The target was a DUF2812 domain-containing protein from Bacillaceae.

Target sequence: MIERKKIRKWFWAWDDQKEEVWLQKMAQEGWILEDYRWFKYTFKAATPSKMVYRLDHQMGFPDRSYFDLFDMDGWHLVSSFGGWYYFCKEDDGTDKLEIFTDVQSRAAKYIRLSNYLLFVLAMYGLSLWPSVLMSSNGLPIWAEGSIAAPITILSIFGIYMLRRKAKKLKELVI

Starting minibinder sequence: SLPSLKELIEITKQIIEMDERFLKKTEEDLAAGKGSPIINKIFIVLYYFQIVLNKTLLDFFQSLEEDQQ

A model of the two together, with the target as the first chain:
Amino acid sequence: MIERKKIRKWFWAWDDQKEEVWLQKMAQEGWILEDYRWFKYTFKAATPSKMVYRLDHQMGFPDRSYFDLFDMDGWHLVSSFGGWYYFCKEDDGTDKLEIFTDVQSRAAKYIRLSNYLLFVLAMYGLSLWPSVLMSSNGLPIWAEGSIAAPITILSIFGIYMLRRKAKKLKELVI
Amino acid sequence: SLPSLKELIEITKQIIEMDERFLKKTEEDLAAGKGSPIINKIFIVLYYFQIVLNKTLLDFFQSLEEDQQ
């Protein structure tokens, strides 16, 4: 019988490096990530190991070539949720030159995420206009506003933080 | 005066039901030739996206409710 442990933990999209470090620590303590959904991490008990985790986000459904690239470099898919893909591999010390490529890949990821948030925010703003134009049959404006305002604030904050972090990473390259 | 998790779930369900009613009415108007067909097609797409977003939000709230059992 394999023992399992569930932890609810919050990481922002720009905190993917902190999340990767935390997952690595859990593996060193004998807890290997099995699944992720809605900020809830399911771990299974295993022999303590040195694992490296890499989180990537893809808008839509990536094709086989995306997964084949990770597989060819020794990465194994552990879980996916909400466009987030959790990859792992054992730390063998052979990837010292990947630091430069990893920084560029992360900067591109943060830009893609910020553009996705901009798209969602624009679509959300457009979707409110049917309710405004057909106001005779809608819920009170306060009900829609109570959901729309936090989503808008979080989206703007997320866009700012992602673009700021991408800018910092680009400065480290040159 | 902050809403409880059960209240958030109920509000979200009501918004989804309202969006589904408006989507159905807009589809009926398009089929019957009422109003602008271009505006009706745009509204159908926008209601569909809003329904998907609100169903996603409902799934999140229900995941949190399971933690409280």

All structures here were modelled, and the effects on binding are estimates drawn from them that have not been tested by experiment.

The first variant, F43I, left predicted affinity essentially unchanged. On the binder's second helix, F43 had rested against target P130 and M134, whereas the shorter isoleucine found no consistent partner. Giving up those contacts cost nothing evident, which suggested that the ring contributed little in this setting. The starting design remained the incumbent, the best design so far.

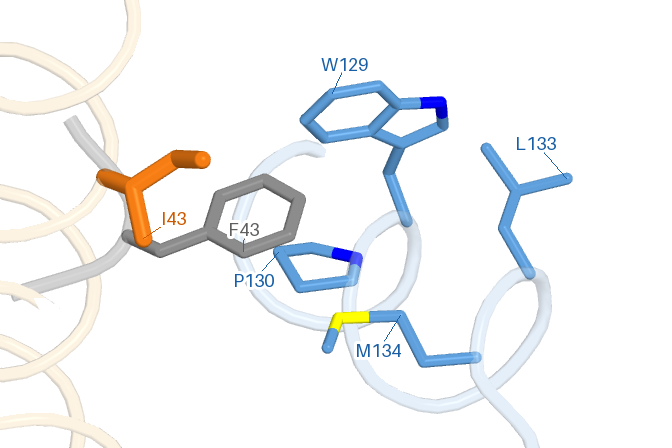
F43I beside target W129, P130, L133 and M134, with the old side chain in gray, the new one in orange and target residues in blue. Throughout, dashed lines are the polar contacts of just the one model drawn; the text counts only contacts that most of the models share.

F60W was predicted to impair binding. Binder F60, toward the end of the second helix, had packed against W38 in a target loop. With tryptophan there, the binder could not be placed reliably, so there were no new contacts to interpret. The larger indole may have been a poor fit for a site that accommodated a phenyl ring.

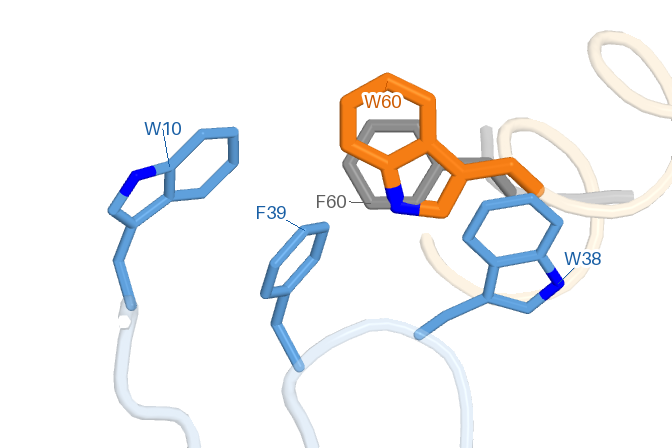
F60W with target W10, W38 and F39.

With M18V+Y47L, the calculation showed no real preference, and the incumbent stayed. On the binder's first helix, M18 had lain against target G138 and L139, while valine only grazed target N137. On the second helix, leucine kept the contact that Y47 had made with target P130. Neither the methionine's reach nor the tyrosine's ring seemed essential, although opposing effects could have cancelled.

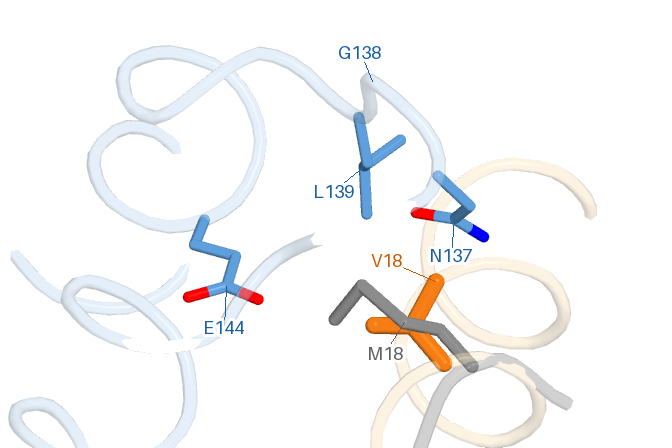
M18V with target N137, G138, L139 and E144.

The modelled interface deteriorated with F60L. The original ring had met target W38, but the leucine variant gave no trustworthy binding geometry. Since leucine is also hydrophobic, that property alone was apparently insufficient. Taken with the tryptophan result, this pointed to a need for the size and flat face of phenylalanine at binder position 60.

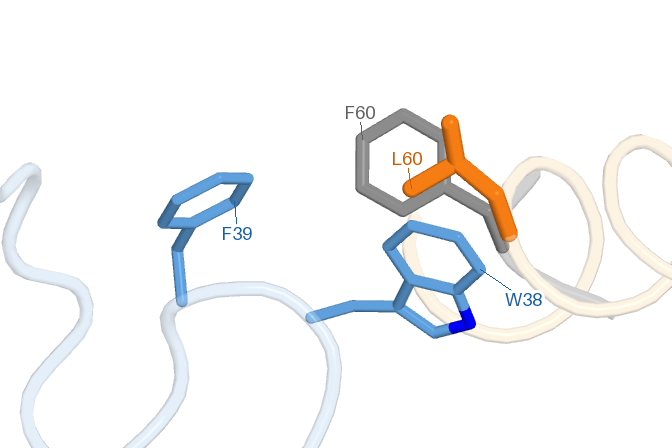
F60L alongside target W38 and F39.

F22R was level with the incumbent by the score and was not retained. F22, on the binder's first helix, had only brushed target N137. Arginine hydrogen-bonded to target S131 and S136, packed against S131 and formed a salt bridge with target E144, while binder L53 gained a contact with target V120. The added contacts brought no net benefit, perhaps because they only repaid the cost of stripping water from a charged group.

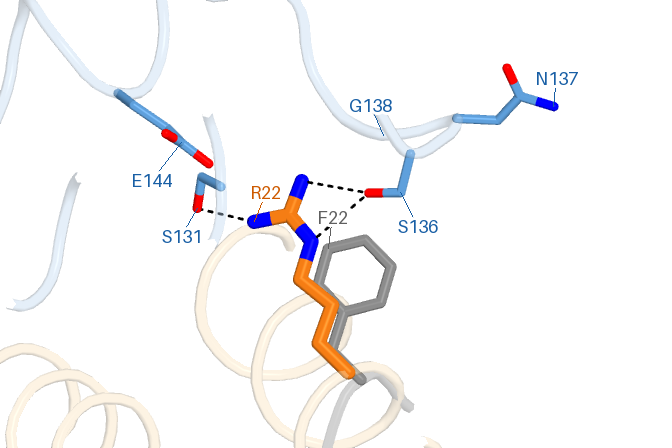
F22R among target S131, S136, N137, G138 and E144.

Y47V+F60L was disfavored by the calculation. The two binder rings had contacted target P130 and W38, respectively, and the complex was too uncertain to say what their replacements did. F60L had already been unfavorable alone and could have accounted for the outcome, so little could be concluded about valine at position 47.

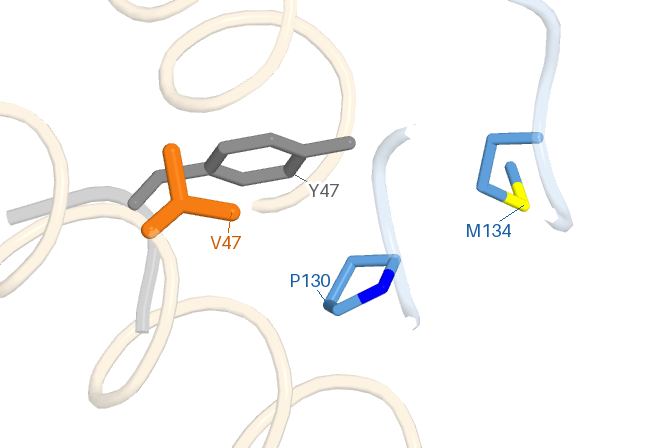
Y47V near target P130 and M134.

Predicted affinity decreased sharply with L57N+D59Y. On the binder's second helix, L57 had made glancing contact with target I147, and D59 had formed a salt bridge with target R37 and a hydrogen bond to target W38. No dependable pose emerged for the variant. Tyrosine removed the charge that had complemented the arginine, and asparagine put a polar amide where a leucine had faced a hydrophobic side chain. Either could have been damaging, and their effects were not separated.

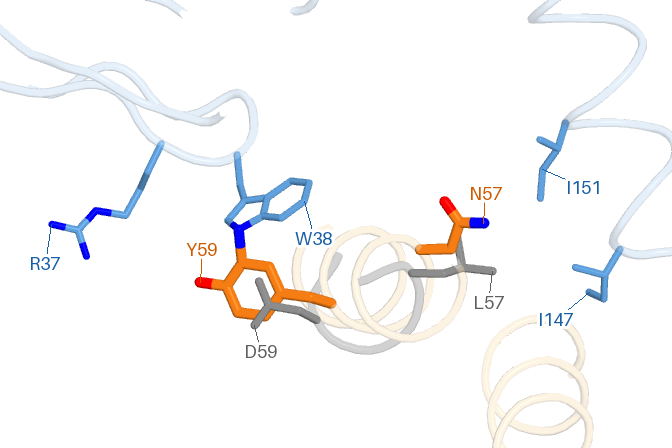
L57N+D59Y with target R37, W38, I147 and I151.

F22W made no appreciable difference to predicted binding. Where phenylalanine had skimmed target N137, tryptophan settled against target M134, but binder I15 lost its packing on target L139. One hydrophobic contact appeared to have been traded for another, and the starting design was still the incumbent.

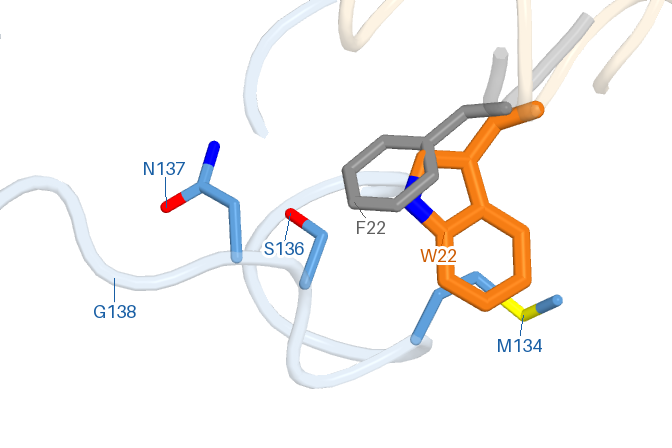
F22W beside target M134, S136, N137 and G138.

The modelled interface improved with F22N+Y47F, which became the incumbent. Binder F47 kept the tyrosine's contact with target P130 and added target M134. Binder N22 lay at the fringe of target S131 and M134 instead of N137, and binder K25 also came to rest on M134. Removing the hydroxyl may have suited the ring to this nonpolar patch, and a smaller residue at 22 may have let its neighbors approach. Neither substitution was tested alone, so the gain belonged to the pair.

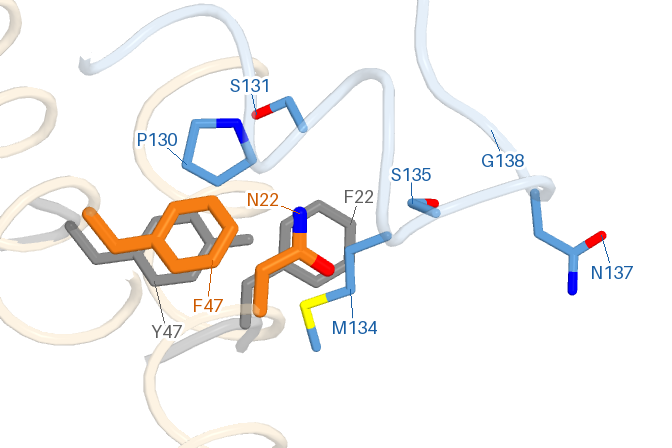
F22N+Y47F with target P130, S131, M134, S135, N137 and G138.

On that background, Q50R was predicted to improve binding and was carried forward. Midway along the binder's second helix, Q50 had packed against target Y124 and S127 and hydrogen-bonded to the serine. Arginine still lay against S127 and formed a salt bridge with target E144. Elsewhere, binder I15 gained target I147, and a close approach between binder D19 and target E144, both negatively charged, disappeared. Better charge complementarity was a plausible explanation. Arginine at binder position 22 had reached the same glutamate without benefit, so the placement of the charge seemed to matter.

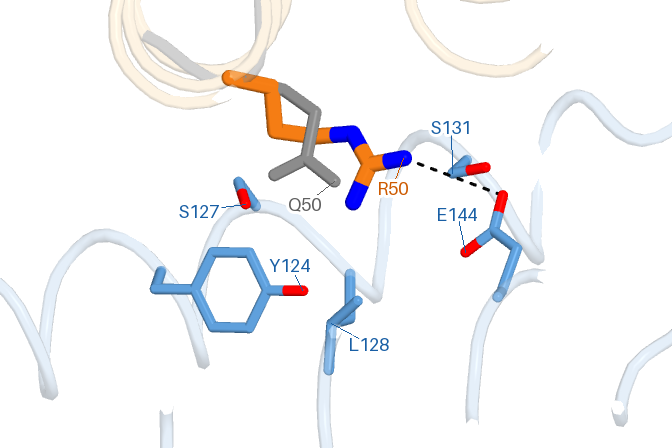
Q50R among target Y124, S127, L128, S131 and E144.

D67N was inferior to the new incumbent by the score. Near the binder's C terminus, D67 had formed salt bridges with R8 and K40 on the target's strands. Asparagine hydrogen-bonded to R8 and packed against it, but both ion pairs were gone. Because the two side chains are nearly the same size and shape, the comparison argued that the negative charge itself was useful.

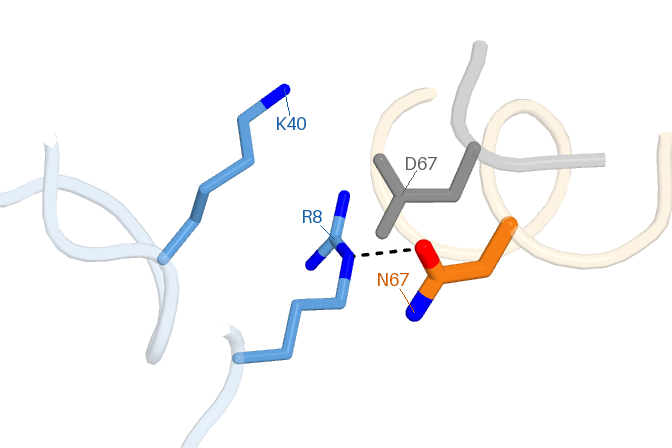
D67N with target R8 and K40.

For M18Q+F49M, predicted affinity decreased. Binder M18 had contacted target N137 and L139; glutamine stayed against L139 and made hydrogen bonds to its backbone and to target S131 and E144. Binder F49 had covered V120, M123 and Y124 on a target helix, whereas methionine met target F119 and M123. The new hydrogen bonds may have failed to compensate for lost aromatic packing, or partly burying the amide may have carried its own cost. Neither substitution was kept.

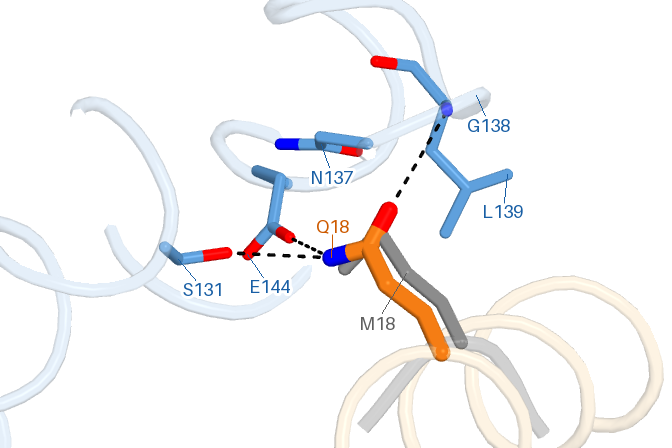
M18Q beside target S131, N137, G138, L139 and E144.

N54F was strongly favored by the calculation and joined the incumbent. N54, on the binder's second helix, had scarcely reached target I147, while phenylalanine packed against target Y124 and E144. The change spread further: binder L8 took over contact with target I147 from binder I15, and binder F43 gained target W129 and L133. The ring probably filled an underused space beside the tyrosine, burying more nonpolar surface and letting both binder helices sit more snugly.

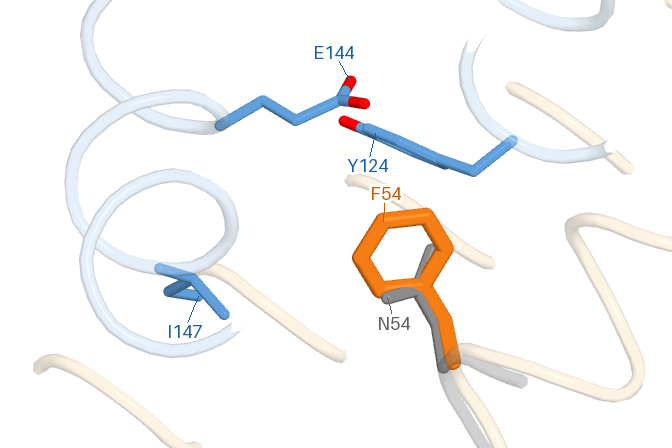
N54F with target Y124, E144 and I147.

L46M+F49L was predicted to impair binding and was set aside. Methionine preserved the contacts of binder L46 with target L126, S127 and P130 and added target M123. Leucine at binder position 49 kept only M123, giving up target V120 and Y124, and binder F43 lost target L133. Both variants that replaced F49 had thus shed the same contacts and fared worse. That suggested a need for the broad ring, although each carried a second substitution.

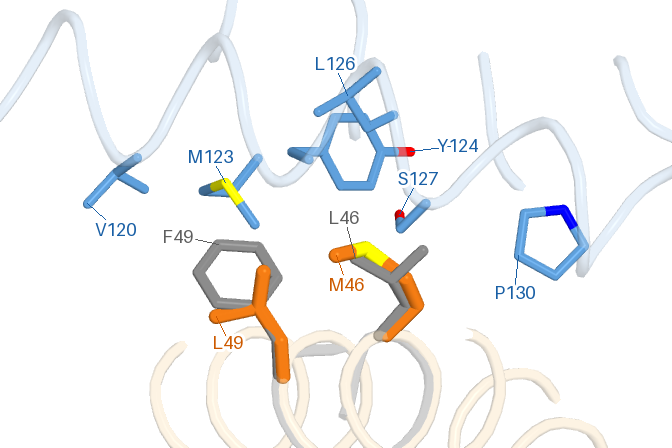
L46M+F49L with target V120, M123, Y124, L126, S127 and P130.

F43W was about neutral in the calculation, so the incumbent held. Tryptophan touched the same target residues as phenylalanine had: W129, P130, L133 and M134. There appeared to be room for a larger ring at this binder position, but the extra bulk reached no new partner.

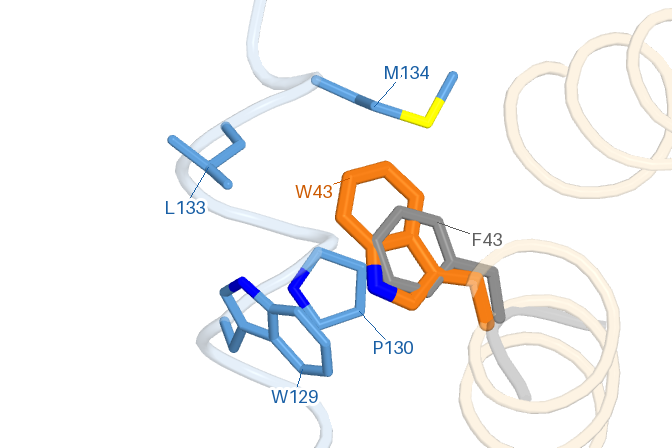
F43W alongside target W129, P130, L133 and M134.

The best design overall carried F22N+Y47F+Q50R+N54F. It was far superior to the starting design by the score, and its interface was modelled with confidence.

Final minibinder sequence: SLPSLKELIEITKQIIEMDERNLKKTEEDLAAGKGSPIINKIFIVLFYFRIVLFKTLLDFFQSLEEDQQ

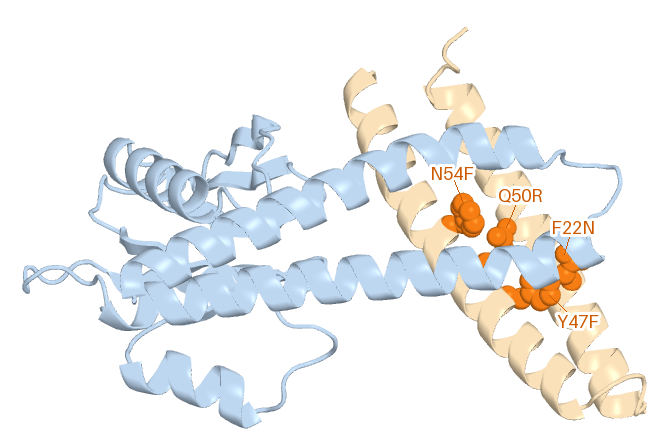
The whole final complex, with the target in pale blue, the binder in pale orange and the side chains of F22N+Y47F+Q50R+N54F as orange spheres.

Against this target, the predictions favored a binder whose second helix laid a largely hydrophobic face along the target's helices. Binder F54, the substitution with the largest predicted gain, joined F49 and L53 around target Y124. Binder F43, L46 and F47 covered the target surface from L126 to M134, and binder L57 met target I147 and I151. Against target W38 and F39, binder position 60 was best served by phenylalanine among the residues tried. The preferred charges complemented their partners: arginine at binder position 50 for target E144, aspartate at 67 for target R8 and K40, and probably aspartate at 59 for target R37.

Binder positions 22 and 43 were more tolerant, and neither rewarded extra bulk; asparagine at 22 was favored in combination with F47. The predictions argued against exchanging binder F60 for leucine or tryptophan and against neutralizing D67. On the less direct evidence of paired substitutions, they also discouraged replacing the binder's F49 ring with an aliphatic side chain and, most strongly, making L57 polar while removing the charge of D59.